Designing a minibinder against the sigma factor SigH

The target is the ECF RNA polymerase sigma factor SigH from Bacillota, or possibly one domain of it: MDDIQYTERALGCERRLYRVAIALLRSDADAADAIQEAVFKGWMHREALRDGERFEAWLMRILVNECRNIQRKWKGRPEPLNEQIVSAQGAPDPALQDAIRRLPERLRLPLLLHHLEGYSLREISSILKIPETTAKSRLYQARSALRQALSPEVGR

The starting minibinder is: MKFIKARDAAFIFLKAVEYLWNKGLFDKEQIKEAHKEFTKYIKENYGGSNDEIDVEELLEKIKEIIEKVAKR

Folding the sequences together gives this model.
């Protein structure tokens, strides 16, 4: 632990960071920008990692913040998100992928962190800076919204 | 000839930053400026996180950035 360089630990997270970034952002270019900025900010603030906090969850929190910064720059942009470019998220079913993409981010992000990356409610709470009870509630709402969206009998 | 993904180039840059910091060769402001120049290079020359970059070309550009920032 004490001999592990920051860059090697961050490199071990690269595929996880990419999967989350591409799920949140419109393009590979934006995902690359988010990862580059997050990894650099993590290096600049590496002394802030708290006891008991996992490096991966801590760095993922920084990445999510960078993705949100990029999303804020999208306001006023005319182009819609090209969802076909981001379809490589590992969801098994095109209808399920569409339903996930249509979720509001406050529901979609806890779902992706839990289902795709296996983070616990405690870790999701830390990554998203929300109470565990909120993370649990949003995950429940996300699952409910997906079931409703995939049912042909749901009232519209 | 060796190639890496564009999104992985950030980690090569970070190793250079770690070295310069640990040797006391760059201060915090120089590191931020080098990062700004590196970000600009990647955005201008590579369109996505999966583009491949010639490692020798990347190392030469990192050297140029370091030399430029060192003059400040």
């Amino acid at each position: 632990m004490d001999d592990i360089q920051y860059t090697e630990r961050a490199l071990g997270c690269e595929r996880r960071l990419y999967r989350v970034a591409i799920a949140l952002l419109r393009s590979d270019a934006d995902a690359a920008d988010a990862i580059q900025e997050a990894v650099f900010k993590g290096w600049m603030h590496r002394e802030a990692l708290r006891d008991g906090e996992r490096f991966e969850a801590w760095l993922m929190r920084i990445l999510v913040n960078e993705c949100r910064n990029i999303q804020r720059k999208w306001k006023g942009r005319p182009e819609p998100l090209n969802e076909q470019i981001v379809s490589a998220q590992g969801a098994p079913d095109p209808a399920l992928q569409d339903a996930i993409r249509r979720l509001p981010e406050r529901l979609r992000l806890p779902l992706l962190l839990h289902h795709l990356e296996g983070y616990s409610l405690r870790e999701i709470s830390s990554i998203l800076k929300i109470p565990e009870t909120t993370a649990k509630s949003r995950l429940y709402q996300a699952r409910s919204a997906l079931r409703q969206a995939l049912s042909p009998e749901v009232g519209r | 000839m060796k190639f890496i993904k564009a999104r992985d180039a950030a980690f090569i840059f970070l190793k250079a930053v770690e070295y310069l910091w640990n040797k006391g060769l760059f201060d915090k402001e120089q590191i931020k400026e080098a990062h700004k120049e590196f970000t600009k290079y990647i955005k201008e020359n590579y369109g996505g996180s999966n583009d491949e970059i010639d490692v020798e070309e990347l190392l030469e550009k990192i050297k140029e950035i370091i030399e430029k920032v060192a003059k400040r």

All structures and binding effects here are computed rather than measured, and the predictions may be mistaken.

The first design changes the binder's arginine 7 to leucine, glutamate 18 to isoleucine, lysine 43 to valine and glycine 48 to asparagine. It is predicted to bind far more weakly than the starting design, our initial incumbent, and has no reliable pose. Arg7 and Lys43 had formed salt bridges with the target's Glu14 and Asp33, and Glu18 had hydrogen bonded to the target's Thr7. Hydrocarbon side chains can do neither, though we cannot tell which loss matters most.

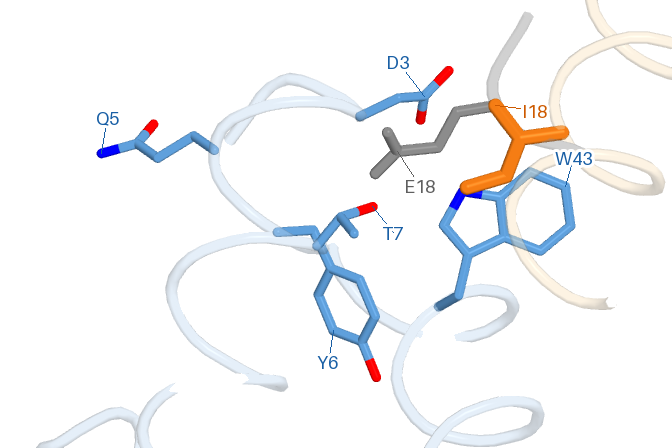
Glutamate 18 to isoleucine near the target's Thr7 and Trp43, with the old side chain gray, the new one orange and target residues blue. These views use one predicted model apiece and draw its polar contacts as dashes; the text goes by what most predictions agree on, which may be fewer bonds.

Changing lysine 28 to aspartate alone is expected to reduce affinity sharply, again leaving no dependable pose. The binder's Lys28 had rested against the target's Met44. Aspartate is shorter and oppositely charged, but this contact hardly explains so large an effect.

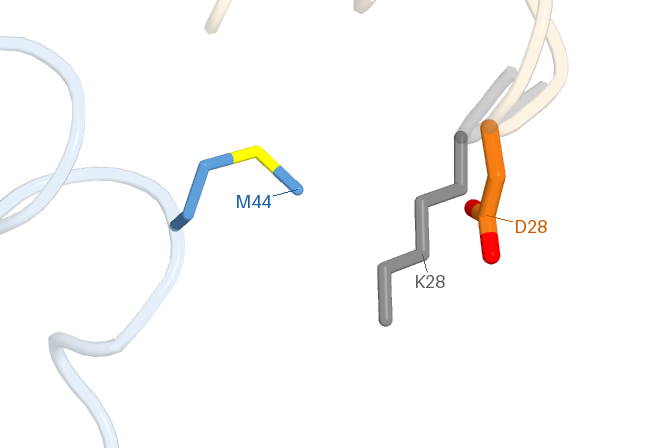
Lysine 28 to aspartate beside the target's Met44, with the variant laid onto the earlier pose.

The next design changes leucine 14 to tyrosine, lysine 15 to serine, glycine 48 to phenylalanine and serine 49 to lysine. The prediction is a greatly destabilized complex with no trustworthy arrangement. The binder's Leu14 had nestled among the target's Tyr6, Thr7, Val39 and Trp43, where tyrosine may be too bulky. Lost packing from Lys15, or changes to the loop that met the target's Asp28, could also contribute.

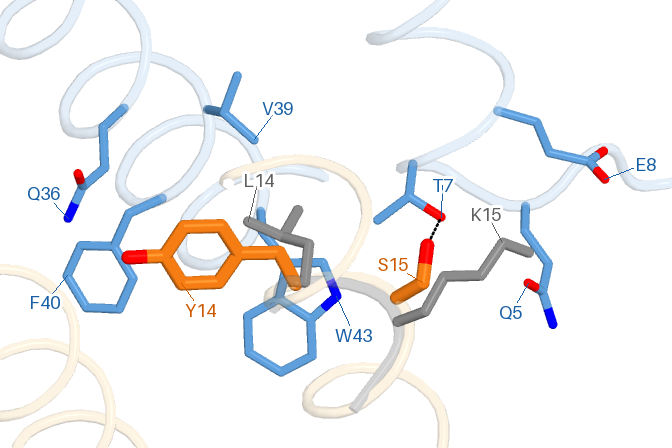
Leucine 14 to tyrosine and lysine 15 to serine near the target's Thr7, Val39 and Trp43.

With leucine 14 to valine, valine 17 to glutamate, glutamate 18 to isoleucine and lysine 43 to aspartate, the binder is predicted to bind more weakly. Its pose shifts, and positions 14, 17, 21 and 31 all leave the target's Trp43. Ile18 still touches that ring but cannot hydrogen bond to the target's Thr7, while Asp43 forfeits the salt bridge to the target's Asp33. New packing on the target's Phe40 apparently does not compensate.

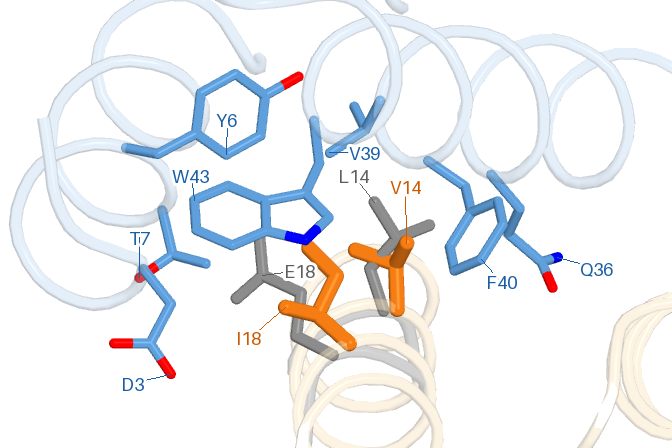
Glutamate 18 to isoleucine and leucine 14 to valine near the target's Phe40 and Trp43, with the old binder laid onto the new pose.

Mutating arginine 7 to lysine is expected to reduce affinity. Lysine keeps the salt bridge with the target's Glu14 but loses the packing on the target's Tyr18, and the binder's Leu14 slips off the target's Val39. Charge alone therefore seems insufficient: arginine's flat guanidinium group can also lie against an aromatic ring.

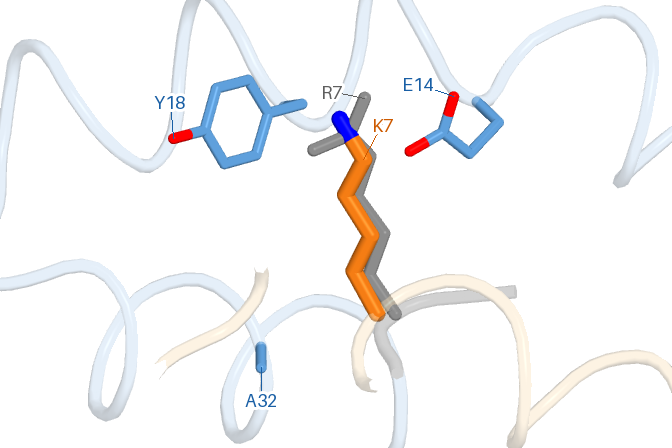
Arginine 7 to lysine among the target's Glu14, Tyr18 and Ala32.

Mutating aspartate 8 to asparagine is predicted to stabilize the complex. The binder's Asp8 had sat close to the target's Glu14, negative beside negative. Asparagine is similar in size but neutral and only grazes Glu14, so relief of repulsion is the likely benefit. The binder's Tyr46 also settles onto the target's Asp28, Ala29 and Ala32. This design becomes the incumbent, and subsequent designs carry Asn8.

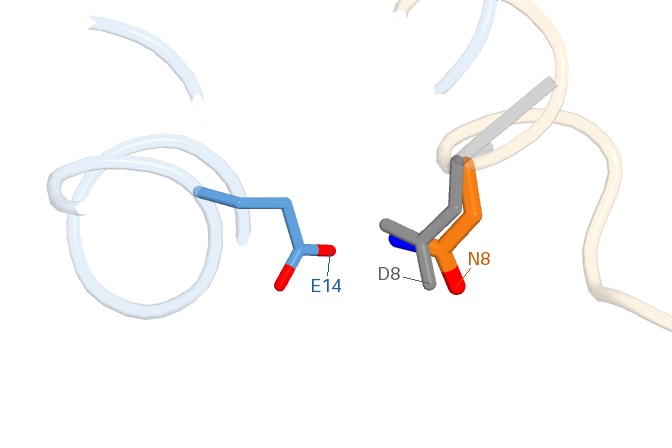
Aspartate 8 to asparagine beside the target's Glu14.

Much weaker binding is predicted when glutamate 18 is changed to alanine. The binder's Glu18 had hydrogen bonded to both the side chain and the backbone of the target's Thr7. Alanine touches the target's Asp3 and Trp43 but offers no such bonds, and the binder's Val17 loses Trp43. As the only mutation here, it suggests that Glu18 is an important polar anchor.

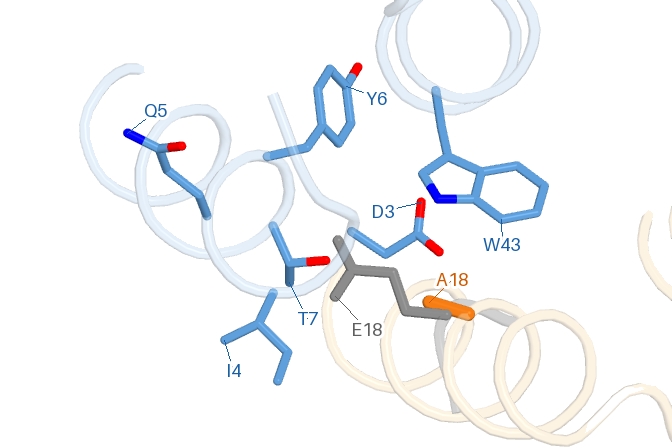
Glutamate 18 to alanine near the target's Asp3, Thr7 and Trp43.

Combining alanine 10 to valine, isoleucine 31 to alanine, lysine 32 to proline and tyrosine 46 to serine is predicted to destabilize the complex. The binder's Val10 gains the target's Val39, but Ala31 offers less surface to the target's Phe40 and Trp43, and Pro32 may strain the second helix. Ser46 abandons the tyrosine's packing and its hydrogen bond to the target's Asp28. Any of these costs could outweigh the gain.

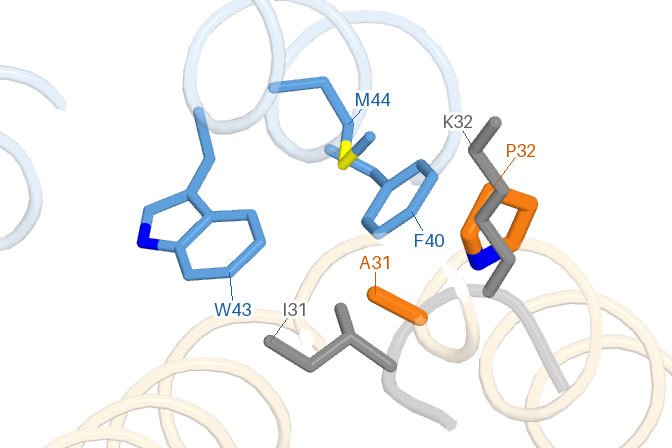
Isoleucine 31 to alanine and lysine 32 to proline near the target's Phe40, Trp43 and Met44.

Another design changes arginine 7 to proline, alanine 10 to serine, leucine 14 to phenylalanine and isoleucine 42 to asparagine. It is expected to reduce affinity greatly. Pro7 cannot replace the incumbent's salt bridges to the target's Glu14 and Asp28, and Phe14 trades the target's Tyr6, Thr7 and Trp43 for Phe40. Ser10 and Asn42 both hydrogen bond to the target's Gln36, but these additions seem a poor exchange for the lost anchors.

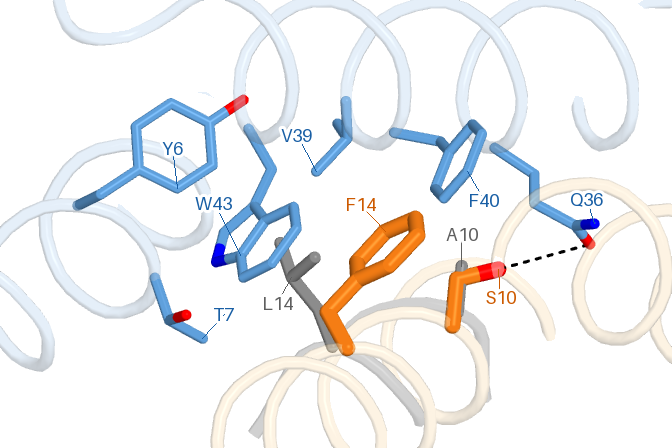
Leucine 14 to phenylalanine and alanine 10 to serine near the target's Gln36, Val39, Phe40 and Trp43.

After phenylalanine 38 is changed to isoleucine, the binder is predicted to bind more weakly. Its ring had lain against the target's Gln36, which the shorter, branched isoleucine scarcely reaches, and its Tyr46 stops packing on the target's Asp28. Reach and shape probably matter here, beyond being hydrophobic.

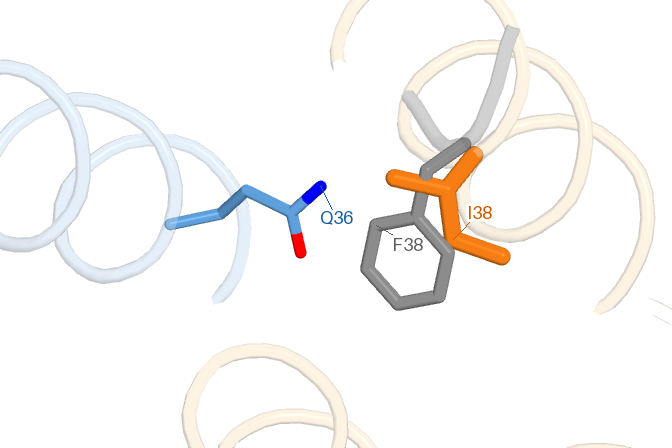
Phenylalanine 38 to isoleucine beside the target's Gln36.

Together, phenylalanine 11 to leucine, histidine 35 to tyrosine, lysine 43 to arginine and tyrosine 46 to arginine leave predicted affinity about unchanged. The binder's Leu11 retains the target's Ala10, Leu11, Glu14 and Val39 but loses Ile35. Tyr35 hydrogen bonds to the target's Gln36 and Glu37, and Arg46 pairs with the target's Asp33, which Arg43 hardly touches. Meanwhile, the binder's Glu18 loses its bond to the backbone of the target's Thr7. Gains and losses may cancel, and the incumbent stays.

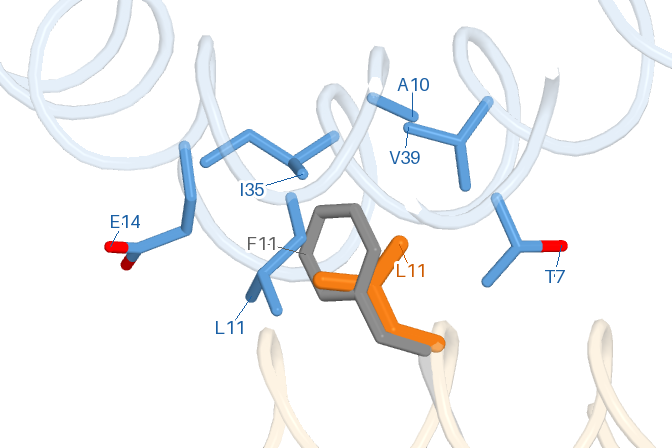
Phenylalanine 11 to leucine among the target's Ala10, Leu11, Glu14, Ile35 and Val39.

Changing alanine 10 to proline is predicted neither to stabilize nor to destabilize the complex appreciably, so it is not kept. Proline meets the target's Gln36 as alanine did, although the binder's Arg7 loses some packing. Proline often disrupts helices, yet the model tolerates it here.

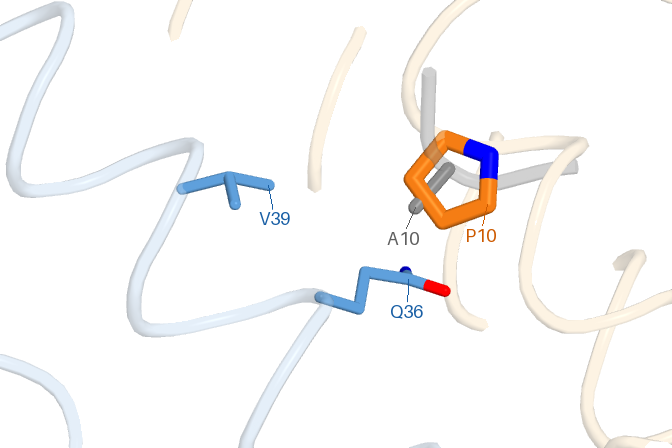
Alanine 10 to proline near the target's Gln36 and Val39.

A design with glutamate 18 to alanine, tryptophan 21 to lysine, lysine 28 to glutamate and threonine 39 to methionine is predicted to bind far more weakly. The binder's Lys21 and Glu28 still reach the target's Trp43 and Met44, respectively, but Ala18 and Met39 give up hydrogen bonds to the target's Thr7 and Gln36. Ala18 was very costly by itself and may suffice to explain the result.

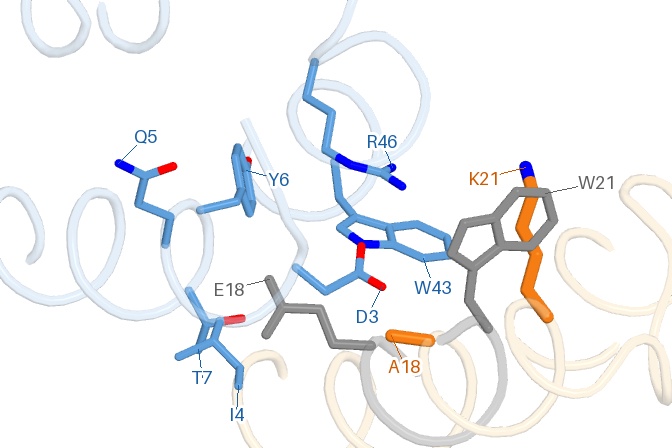
Glutamate 18 to alanine and tryptophan 21 to lysine near the target's Asp3, Thr7 and Trp43.

Next come arginine 7 to lysine, phenylalanine 11 to leucine, glutamate 18 to leucine and threonine 39 to isoleucine. These are expected to destabilize the complex severely, and no convincing pose emerges. The binder's Lys7 was already unfavorable alone, and Leu18 and Ile39 cannot supply the former hydrogen bonds to the target's Thr7 and Gln36. Several weakened anchors plausibly add up.

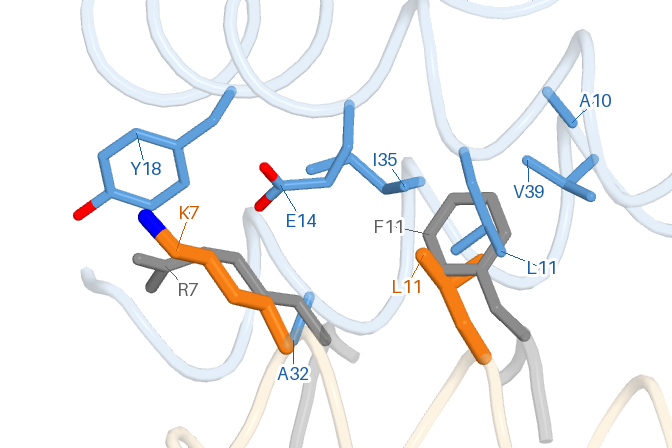
Phenylalanine 11 to leucine and arginine 7 to lysine near the target's Leu11, Glu14, Tyr18 and Val39.

Mutating leucine 14 to asparagine, lysine 15 to proline, glutamate 18 to methionine and histidine 35 to aspartate is expected to reduce affinity drastically, leaving the pose uncertain. The binder now has a polar Asn14 where leucine met the target's Val39 and Trp43, and a nonpolar Met18 where glutamate bonded to the target's Thr7. Pro15 may kink the first helix, and Asp35 removes a ring that had rested on the target's Phe40.

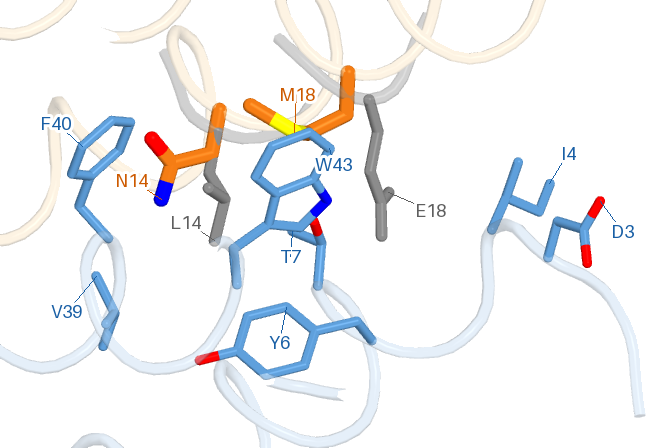
Glutamate 18 to methionine and leucine 14 to asparagine near the target's Thr7, Val39 and Trp43, with the variant laid onto the earlier pose.

For alanine 10 to serine, leucine 14 to lysine, phenylalanine 38 to tyrosine and serine 49 to arginine, the prediction is much weaker binding without a well-defined pose. The binder's Lys14 would bring a charge into a largely hydrophobic patch, making it a plausible cause. However, positions 10 and 38, both formerly against the target's Gln36, also become more polar.

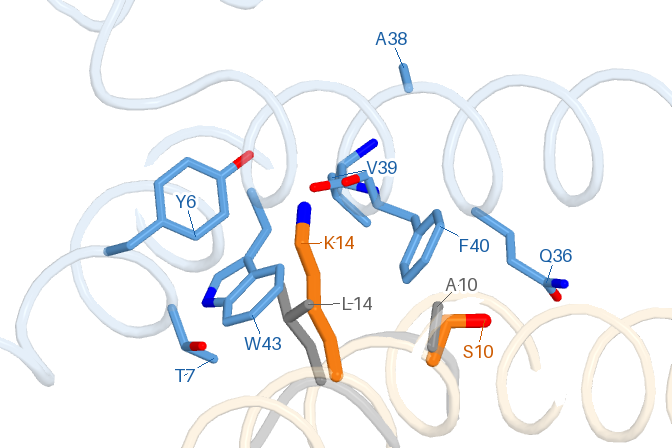
Leucine 14 to lysine and alanine 10 to serine near the target's Gln36, Val39 and Trp43, with the variant laid onto the earlier pose.

The combination of alanine 10 to isoleucine, lysine 32 to glutamate, serine 49 to glycine and leucine 59 to glutamate is expected to enhance affinity. The binder's Ile10 keeps the target's Gln36 and extends to Val39, and Gly49 makes a backbone hydrogen bond to the target's Asp28, where the incumbent's serine had no lasting contact. Glu32 touches the target's Met44 as lysine did, while Glu59 lies away from the interface. Extra packing and a better-seated loop may both help, but no mutation can be credited individually. This design becomes the incumbent, with all four carried forward.

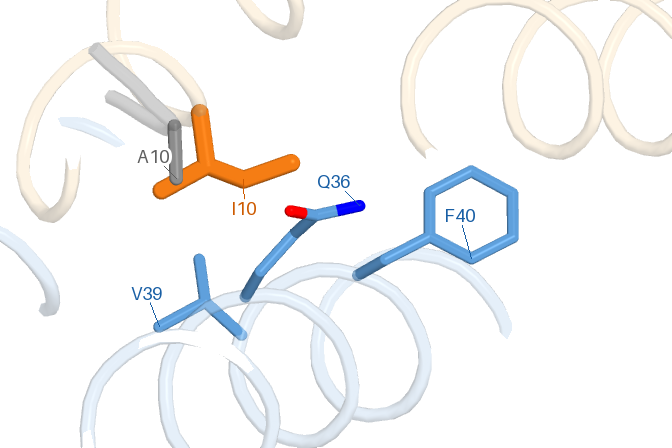
Alanine 10 to isoleucine near the target's Gln36, Val39 and Phe40.

Changing histidine 35 to phenylalanine makes little difference to predicted affinity. The new ring keeps the target's Phe40 and adds Gln36 and Glu37, but the binder's Arg7 and Asn8 lose packing on the target's Glu14. These effects may balance, and the incumbent retains histidine.

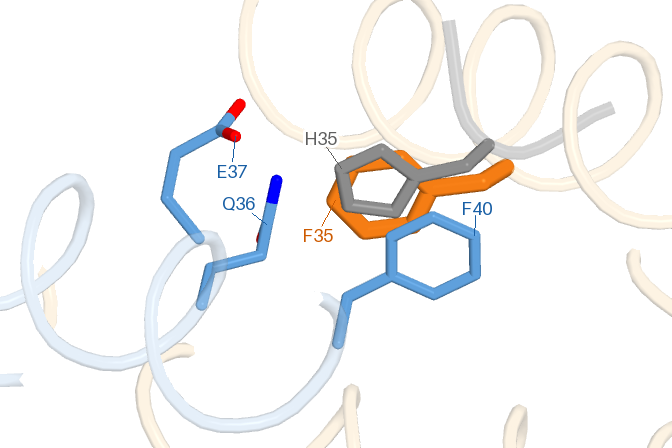
Histidine 35 to phenylalanine near the target's Gln36, Glu37 and Phe40.

The best design overall thus carries Asn8, Ile10, Glu32, Gly49 and Glu59. It has a confidently modelled interface and is predicted to bind far more tightly than the starting design.

Its sequence is: MKFIKARNAIFIFLKAVEYLWNKGLFDKEQIEEAHKEFTKYIKENYGGGNDEIDVEELEEKIKEIIEKVAKR

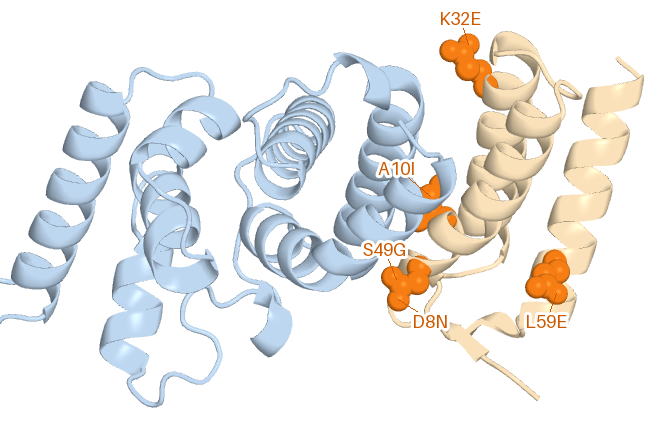
The final complex, with the target pale blue, the binder pale orange and side chains that differ from the start as orange spheres.

Against SigH, the predictions favor hydrophobic packing held in place by polar anchors. The binder's Ile10, Phe11, Leu14, Val17, Trp21 and Ile31 cover the target's surface around Leu11, Val39, Phe40 and Trp43. Leucine looks the safest choice at position 14, although its replacements always come with other mutations, and position 35 accepts histidine or phenylalanine. The clearest preferences in the binder are glutamate at 18 to hydrogen bond with the target's Thr7, arginine at 7 to engage the target's Glu14 and Tyr18, and neutral asparagine at 8. The predictions also favor keeping the binder's Lys28 and Phe38, and a loop that can hydrogen bond to the target's Asp28. They disfavor aspartate at binder positions 8 and 28, and trading the anchors at 7 and 18 for nonpolar side chains.